Biochemist: The target is thioredoxin from Tetrahymena thermophila: MSHPYIEITSTKQFEDILEKNEYVLVDFFASWCGPCKILAEQFEPIKKDHKNLTIVKVNIDEEDLESIVESHNVSSLPHVFLYHKKTVVKQFIGNQKDQLWEMAKLSDAK

The starting nanobody, numbered sequentially along its chain, is: QVQLQESGGGLVQPGGSLRLSCAASGTTYPILIEGWYRQAPGKERELVASIFNRSNINYAESVEGRFTISRDNVKNTLYLQMNSLKPEDTAMYYCRDRSGQSWGQGTQVTVSS

Folding the sequences together gives this model.
Amino acid sequence: MSHPYIEITSTKQFEDILEKNEYVLVDFFASWCGPCKILAEQFEPIKKDHKNLTIVKVNIDEEDLESIVESHNVSSLPHVFLYHKKTVVKQFIGNQKDQLWEMAKLSDAK
Amino acid sequence: QVQLQESGGGLVQPGGSLRLSCAASGTTYPILIEGWYRQAPGKERELVASIFNRSNINYAESVEGRFTISRDNVKNTLYLQMNSLKPEDTAMYYCRDRSGQSWGQGTQVTVSS
């Protein structure tokens, strides 16, 4: 596995990941979004330190992912959600490194 | 905290063109500015054009073929190119972000001979 995250390509893939993984961090981004790129630089160190966290990226410009973007009410970027057992337990908007690491800490829950 | 500002309105003759702009401020990250609305005196605000992504763009029937919505992601700016303007297009024009919680102050478009 050379990447710390999974960039999904379908709604089925998204649903399967939520079913199979206890903690899922979902990062809504676009290729033209500078703050998105800066925030995503944290995923490699986060994944090294928090191996139970599954990290998923959702490109808001992908037509096949439109329903996921709509259902999460994504209106600004980056928009990040933490799922626990298919339920959103935390979210934030913007390049908020501290909040991202807080999500990672939550995924360590015993 | 997020503020939207419209510009580009004005007085123009029938058949003329205007280009409206909508910019966001008050944040360091991109805001998805989704649509243009207009309101003529004594009427309710109505959707003119909306853009979800490159493949999901909607126009009111009354403006289709004459107006073009576009977004400059680098500038975080939404545009409305208005061609073949008619007196019926006279209104205050507003932009709105995707959350629906932010409106601009509006820019007046007046089409008269």
């Amino acid at each position: 596995m050379s990447h710390p995250y999974i960039e999904i390509t379908s709604t089925k893939q998204f649903e399967d990941i939520l079913e199979k993984n206890e903690y899922v961090l979902v990062d809504f981004f676009a290729s033209w979004c500078g703050p998105c790129k800066i925030l995503a630089e944290q995923f490699e160190p986060i994944k090294k330190d928090h191996k139970n966290l599954t990290i998923v990226k959702v490109n808001i410009d992908e037509e096949d992912l439109e329903s996921i973007v709509e259902s999460h009410n994504v209106s600004s970027l980056p928009h990040v959600f933490l799922y626990h057992k298919k339920t959103v337990v935390k979210q934030f908007i913007g390049n908020q490194k501290d909040q991202l690491w807080e999500m990672a800490k939550l995924s360590d829950a015993k | 905290q997020v503020q939207l500002q419209e510009s580009g309105g004005g007085l123009v003759q029938p058949g003329g063109s205007l280009r409206l702009s909508c910019a966001a401020s008050g944040t360091t990250y991109p805001i998805l500015i989704e649509g243009w609305y207009r309101q003529a005196p004594g009427k309710e605000r109505e959707l003119v054009a909306s853009i979800f992504n490159r493949s999901n763009i909607n126009y009111a029937e009354s403006v289709e073929g004459r107006f073009t919505i576009s977004r400059d992601n680098v500038k975080n700016t939404l545009y409305l190119q208005m061609n073949s303007l008619k007196p019926e297009d006279t209104a205050m024009y507003y932009c709105r972000d995707r959350s629906g919680q932010s409106w601009g102050q509006g820019t007046q478009v007046t089409v008269s001979s």

Structural biologist: Every structure and binding effect here is computed rather than measured.

Biochemist: Does p.Tyr29His + p.Ile31Arg + p.Leu32Lys, in the binder's CDR1, weaken or strengthen its grip?

Structural biologist: It weakens it greatly in the prediction, leaving no reliable pose. In the parent sequence, Tyr29 lies against target Ser76, Ile93 and Gly94, Ile31 hardly makes contact, and Leu32 meets target Trp32, Ile60 and Ser75. Charge probably suits that largely nonpolar patch poorly, though no single mutation can be blamed.

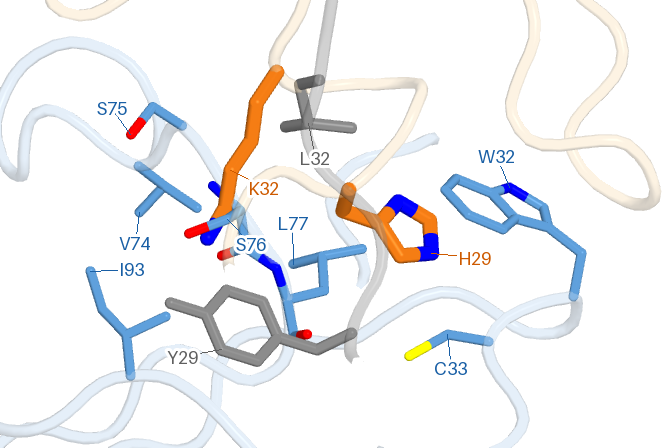
p.Leu32Lys and p.Tyr29His, laid onto the parent pose, with old side chains gray, new ones orange and target residues, including Trp32 and Ile93, blue. Dashes in these pictures mark polar contacts in a single prediction; only those that persist from model to model count as bonds in the text.

Biochemist: Would you expect p.Pro30Val + p.Asn53Leu + p.Arg54Lys to help engagement?

Structural biologist: Yes, it should help. Val30 keeps proline's contacts with target Trp32, Cys33 and Pro35, and its backbone hydrogen bond to Leu77. In CDR2, Asn53 only grazes target Glu66, whereas Leu53 rests against it and Ile60. Position 54 makes no lasting contact either way. Extra nonpolar packing may explain the gain, and all three mutations enter the parent sequence.

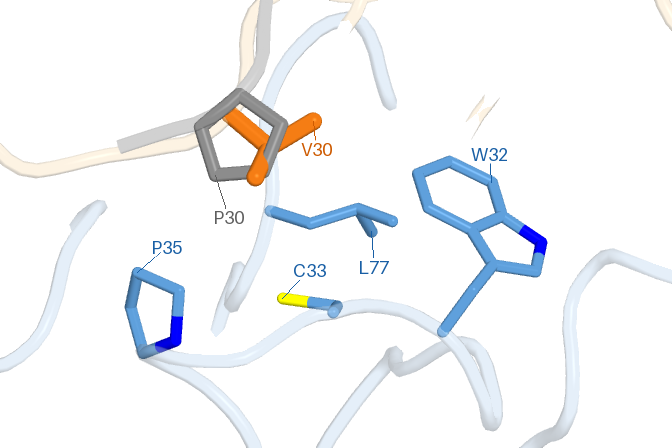
p.Pro30Val beside target Trp32, Cys33, Pro35 and Leu77.

Biochemist: Is the p.Phe52Ile mutant a stronger or weaker binder than the parent sequence?

Structural biologist: Neither, it is predicted to be about on par. Phe52, in CDR2, leans on target Val69 and Glu70, while isoleucine just brushes Glu66. The ring seems dispensable, but the parent sequence stays.

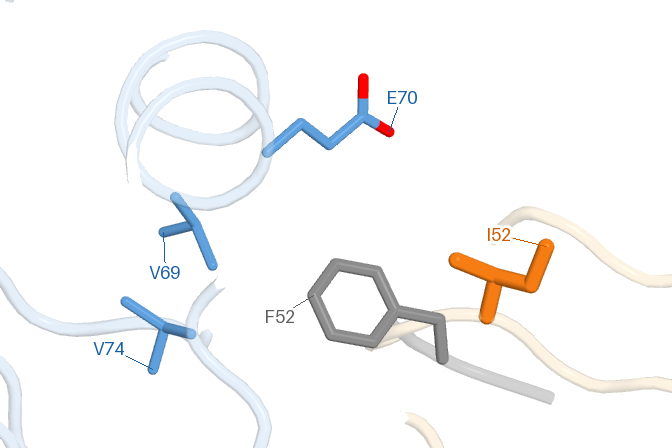
p.Phe52Ile near target Val69, Glu70 and Val74.

Biochemist: Would p.Leu32Gln hurt the grip?

Structural biologist: Yes, predicted binding drops sharply, with no dependable pose. Leu32 nestles among target Ile60, Val74, Ser75 and Leu77, its backbone hydrogen-bonded to that of Ser75. Glutamine is similar in size, so the likely cost is burying a polar amide among hydrophobic groups.

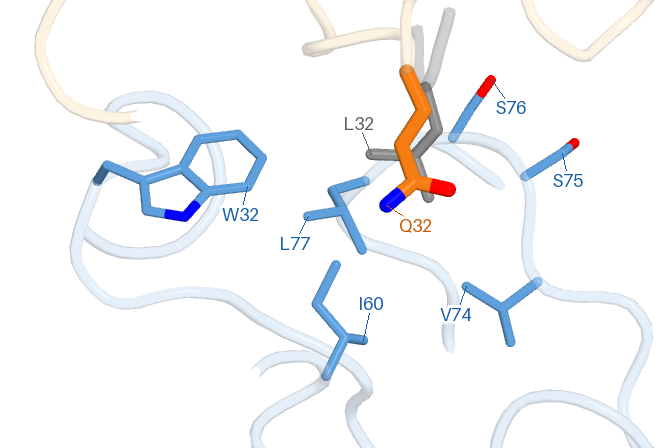
p.Leu32Gln among target Ile60, Val74, Ser75 and Leu77.

Biochemist: Is p.Phe52Leu worth it?

Structural biologist: Not for binding; no change is expected. Leucine gives up the ring's contacts with target Val69 and Glu70 and finds no stable replacement, again suggesting they contribute little. Phe52 stays.

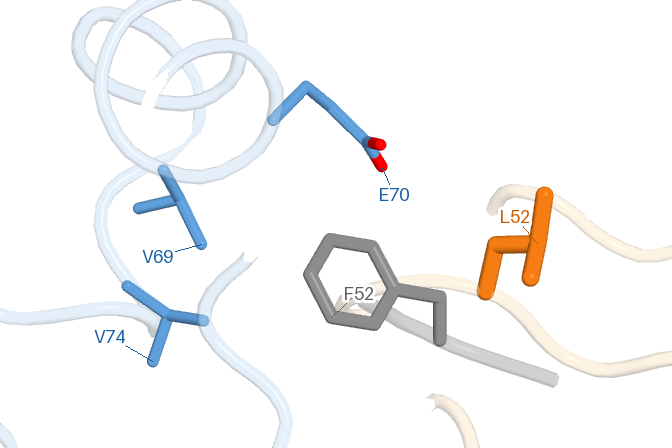
p.Phe52Leu near target Val69, Glu70 and Val74.

Biochemist: Does p.Val30Leu + p.Leu32Thr + p.Ser55Arg weaken or strengthen the grip?

Structural biologist: It weakens it severely in the model, and no convincing pose emerges. Ser55, in CDR2, only skims target Glu63, but the other two are central. Leucine may crowd Val30's place by target Trp32, and the short, polar threonine may underfill Leu32's. Their effects can't be separated.

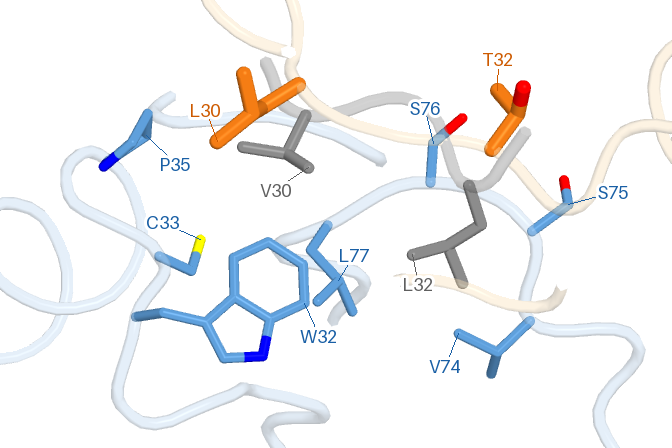
p.Leu32Thr and p.Val30Leu by target Trp32, Pro35, Ser75 and Leu77.

Biochemist: Would you expect p.Leu32Pro + p.Ser55Glu + p.Ser99Arg to help?

Structural biologist: No, it should hinder engagement greatly, and the pose becomes uncertain. Ser55 and CDR3's Ser99 scarcely reach the target. Proline removes the leucine side chain and has no backbone NH, so it could disrupt both packing and the pairing with target Ser75. Glu55 might also repel target Glu63.

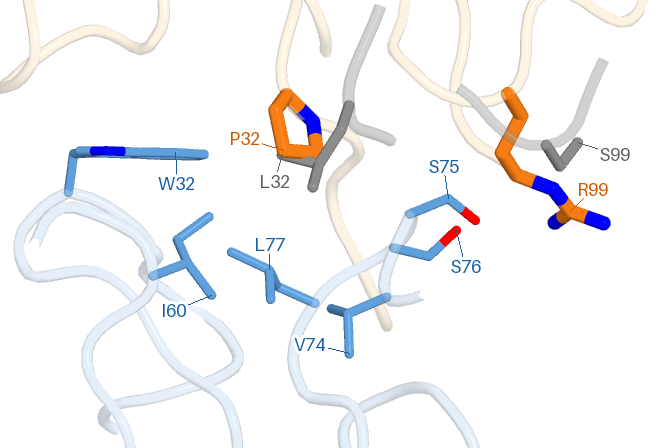
p.Leu32Pro and p.Ser99Arg, with target Ile60, Val74, Ser75 and Leu77.

Biochemist: Is the p.Val30Ala mutant stronger or weaker?

Structural biologist: Much weaker, by prediction. Alanine keeps the backbone bond to target Leu77 but loses valine's packing against Trp32, Cys33 and Pro35. Binder Leu32 also trades target Leu77 for Trp32. A lone methyl group seems too small to fill this site.

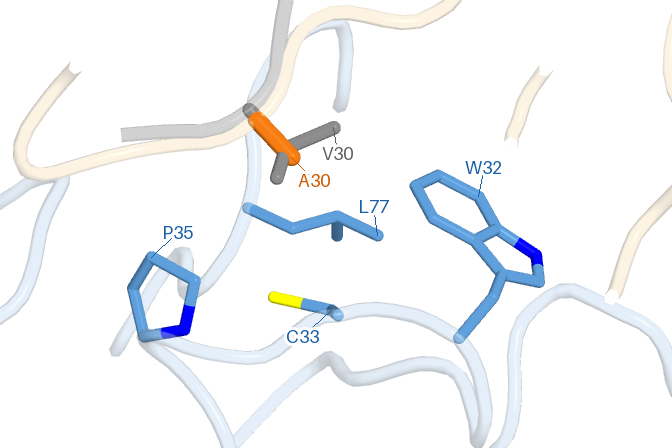
p.Val30Ala beside target Trp32, Cys33, Pro35 and Leu77.

Biochemist: Would p.Tyr29Phe + p.Leu32Gln + p.Ser55Ala hurt the grip?

Structural biologist: Yes, modelled binding falls steeply, without a trustworthy pose. Tyr29, by target Ile93, and the peripheral Ser55 each lose just a hydroxyl. Gln32 does comparable damage alone, so this says little about the other two.

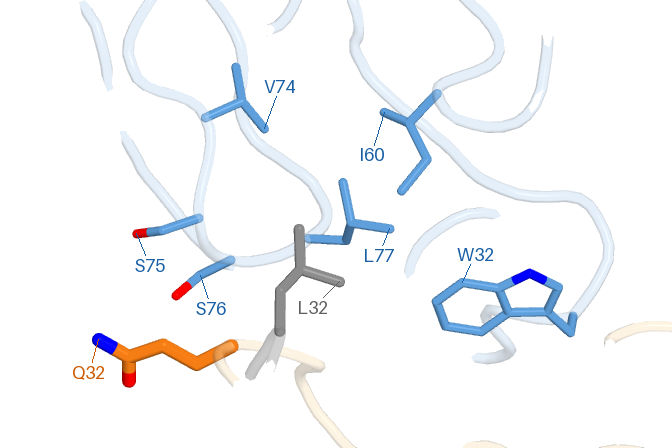
p.Leu32Gln with target Trp32, Ile60, Ser75 and Leu77.

Biochemist: What about p.Val30Phe, is that worth making?

Structural biologist: Probably not; binding is predicted to fall. Phenylalanine keeps valine's partners, target Trp32, Cys33 and Pro35, and the backbone bond to Leu77, so the contacts don't explain the loss. Perhaps the ring fits less comfortably than a compact side chain.

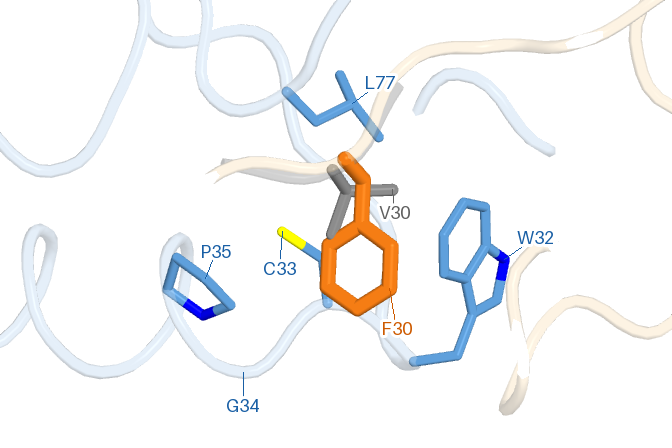
p.Val30Phe beside target Trp32, Cys33, Gly34 and Pro35.

Biochemist: Does p.Leu32Val + p.Arg98Tyr weaken or strengthen the grip?

Structural biologist: It weakens the predicted grip. Val32 still meets target Ile60, Ser75 and Leu77 and keeps the backbone bond, exchanging Val74 for Trp32. In CDR3, Arg98 hydrogen-bonds to the backbone of target Val74 and lies against Ser75, whereas tyrosine only grazes Val69 and Val74. Either the shorter side chain at 32 or the lost hydrogen bond could be responsible.

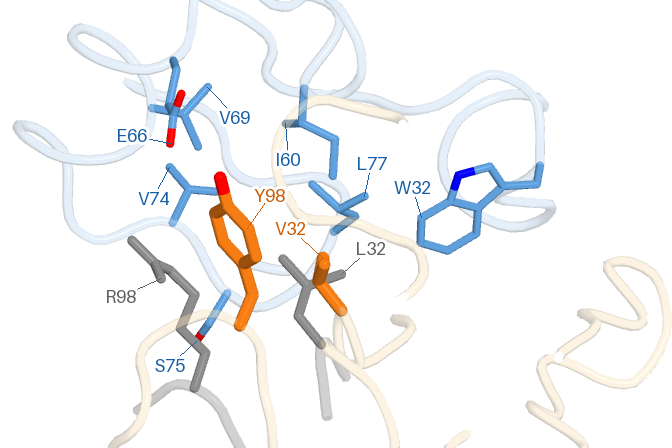
p.Leu32Val and p.Arg98Tyr near target Ile60, Val69, Val74 and Ser75.

Biochemist: Would you expect p.Val30Met + p.Leu32Thr to help?

Structural biologist: No, it should be a major hindrance, with no credible pose. Methionine puts a long, flexible chain where valine meets target Trp32 and Cys33, and threonine brings a hydroxyl toward Ile60 and Leu77. I suspect the threonine, given glutamine's effect there, but neither is isolated.

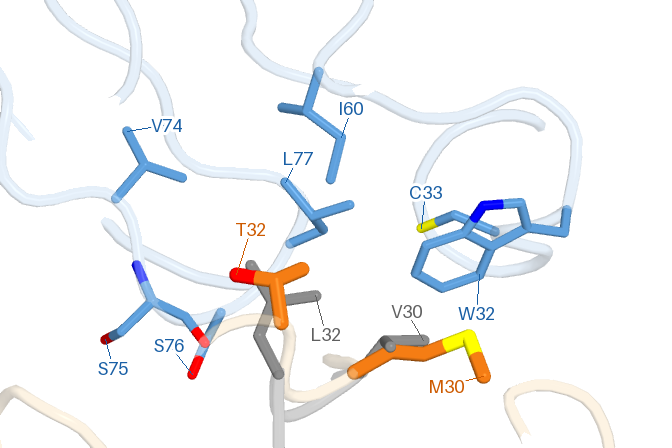
p.Leu32Thr and p.Val30Met by target Trp32, Cys33, Ile60 and Leu77.

Biochemist: Is the p.Thr28Asp + p.Asn56Arg mutant stronger or weaker?

Structural biologist: Stronger, according to the model. CDR1's position 28 only brushes target Pro35, before and after. In CDR2, Asn56 hardly reaches target Glu66 and Glu70, but the long, positive arginine forms salt bridges with both. That is the likelier source of the gain, although both mutations arrive together and both join the parent sequence.

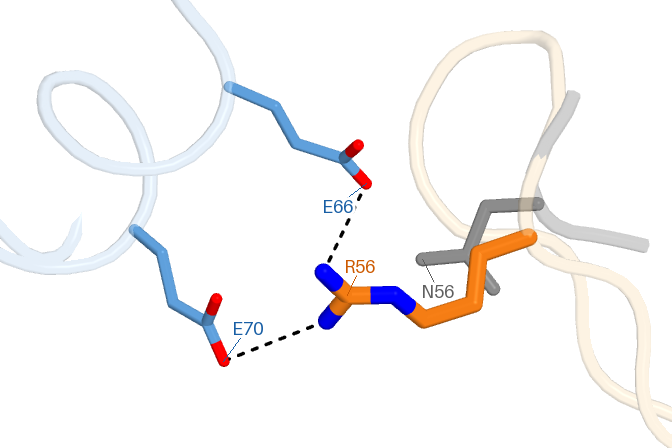
p.Asn56Arg with target Glu66 and Glu70.

Biochemist: Would p.Gln101Glu hurt the grip?

Structural biologist: No, binding should hold steady. Neither residue at this CDR3 position makes sustained contact, so the added charge probably faces solvent. The parent sequence keeps Gln101.

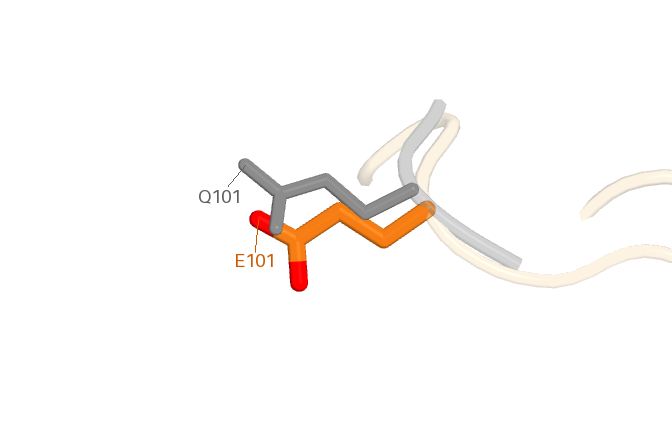
p.Gln101Glu, with no target residue close enough to draw.

Biochemist: Is p.Tyr29Met + p.Val30Leu + p.Arg56Lys worth it?

Structural biologist: Probably not; a loss of binding is predicted. Met29 keeps target Ile93 but loses Ser76 and Gly94, while Leu30 retains valine's contacts. Lys56, though still positive, loses both salt bridges. Arginine's broad guanidinium group may span two glutamates better, but the loss could equally come from CDR1.

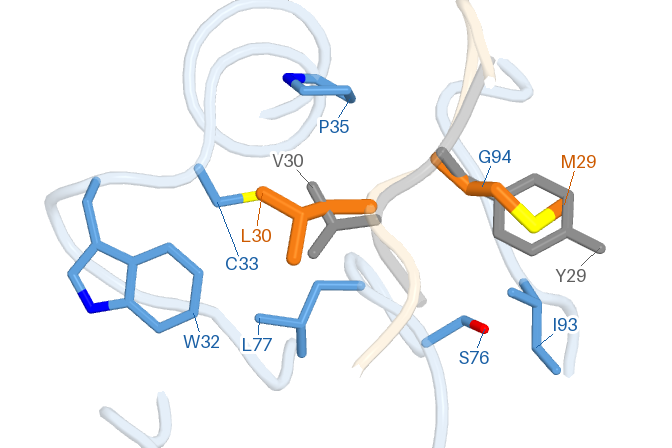
p.Val30Leu and p.Tyr29Met by target Trp32, Cys33, Ser76 and Ile93.

Biochemist: On the present parent sequence, does p.Phe52Ile weaken or strengthen the grip?

Structural biologist: It strengthens it in this prediction, and is carried forward. Phe52 now lies against target Glu66 and Glu70, while isoleucine makes no lasting contact. Elsewhere, binder Val30 gains target Pro35, Lys54 gains Asp61, and Leu53 exchanges Ile60 for Glu66. Since this mutation is neutral before Asp28 and Arg56 arrive, removing the ring may give Arg56 room at those glutamates.

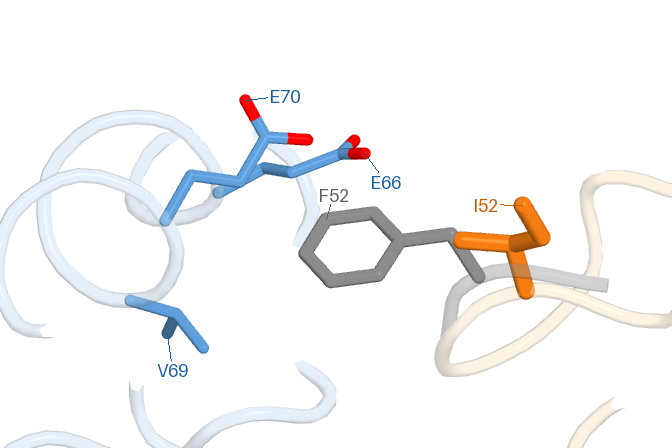
p.Phe52Ile near target Glu66, Val69 and Glu70.

Biochemist: Would you expect p.Leu32Asn to help?

Structural biologist: No, it should hinder engagement severely. Asparagine keeps target Ile60 and the backbone bond to Ser75, but loses leucine's packing against Ser75 and Leu77. As with glutamine, a polar amide seems a poor substitute here.

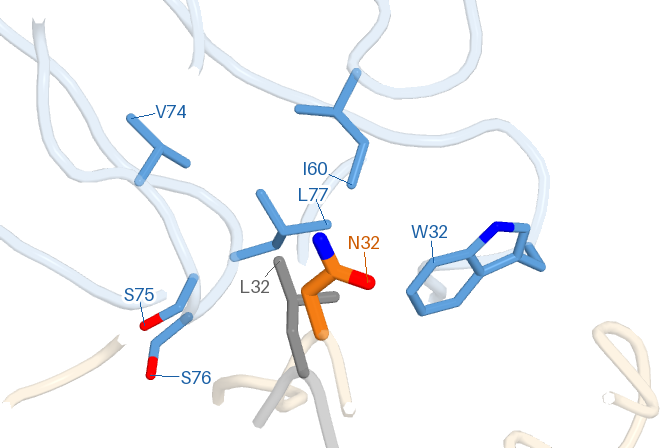
p.Leu32Asn among target Ile60, Val74, Ser75 and Leu77.

Biochemist: Which design comes out best overall?

Structural biologist: The one with p.Thr28Asp + p.Pro30Val + p.Phe52Ile + p.Asn53Leu + p.Arg54Lys + p.Asn56Arg. It is predicted to bind far better than the start, with a confidently modelled interface: QVQLQESGGGLVQPGGSLRLSCAASGTDYVILIEGWYRQAPGKERELVASIILKSRINYAESVEGRFTISRDNVKNTLYLQMNSLKPEDTAMYYCRDRSGQSWGQGTQVTVSS

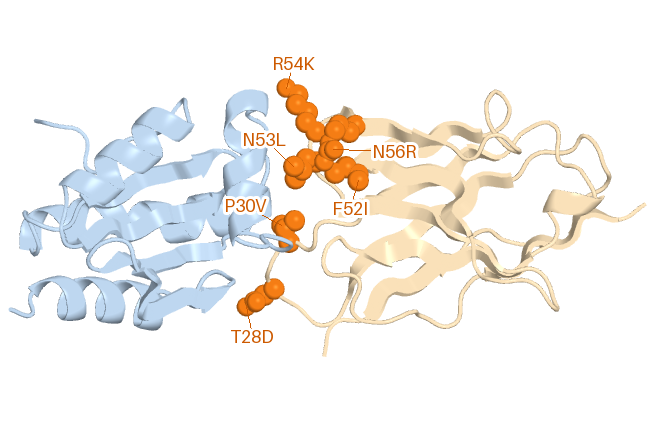
The final complex, with the target pale blue, the binder pale orange and side chains that differ from the start as orange spheres.

Biochemist: So what does this target want from a binder?

Structural biologist: The predictions favor a hydrophobic CDR1 core, with the backbones of binder positions 30 and 32 bonded to target Leu77 and Ser75. Position 30 suits a compact side chain like valine against target Trp32, Cys33 and Pro35. Position 32 suits leucine, beside target Ile60 and Leu77; every mutant replacing it fares worse.

Around that core, the best design keeps Tyr29 on target Ile93 and Arg98 bonded to the backbone of Val74. Its CDR2 places Leu53 against target Glu66 and Val69, and Arg56 between Glu66 and Glu70, though the evidence for these four comes from combined mutations. With Arg56 present, isoleucine is favored over phenylalanine at 52. Avoid alanine or a bulky ring at 30 and, above all, polar side chains at 32.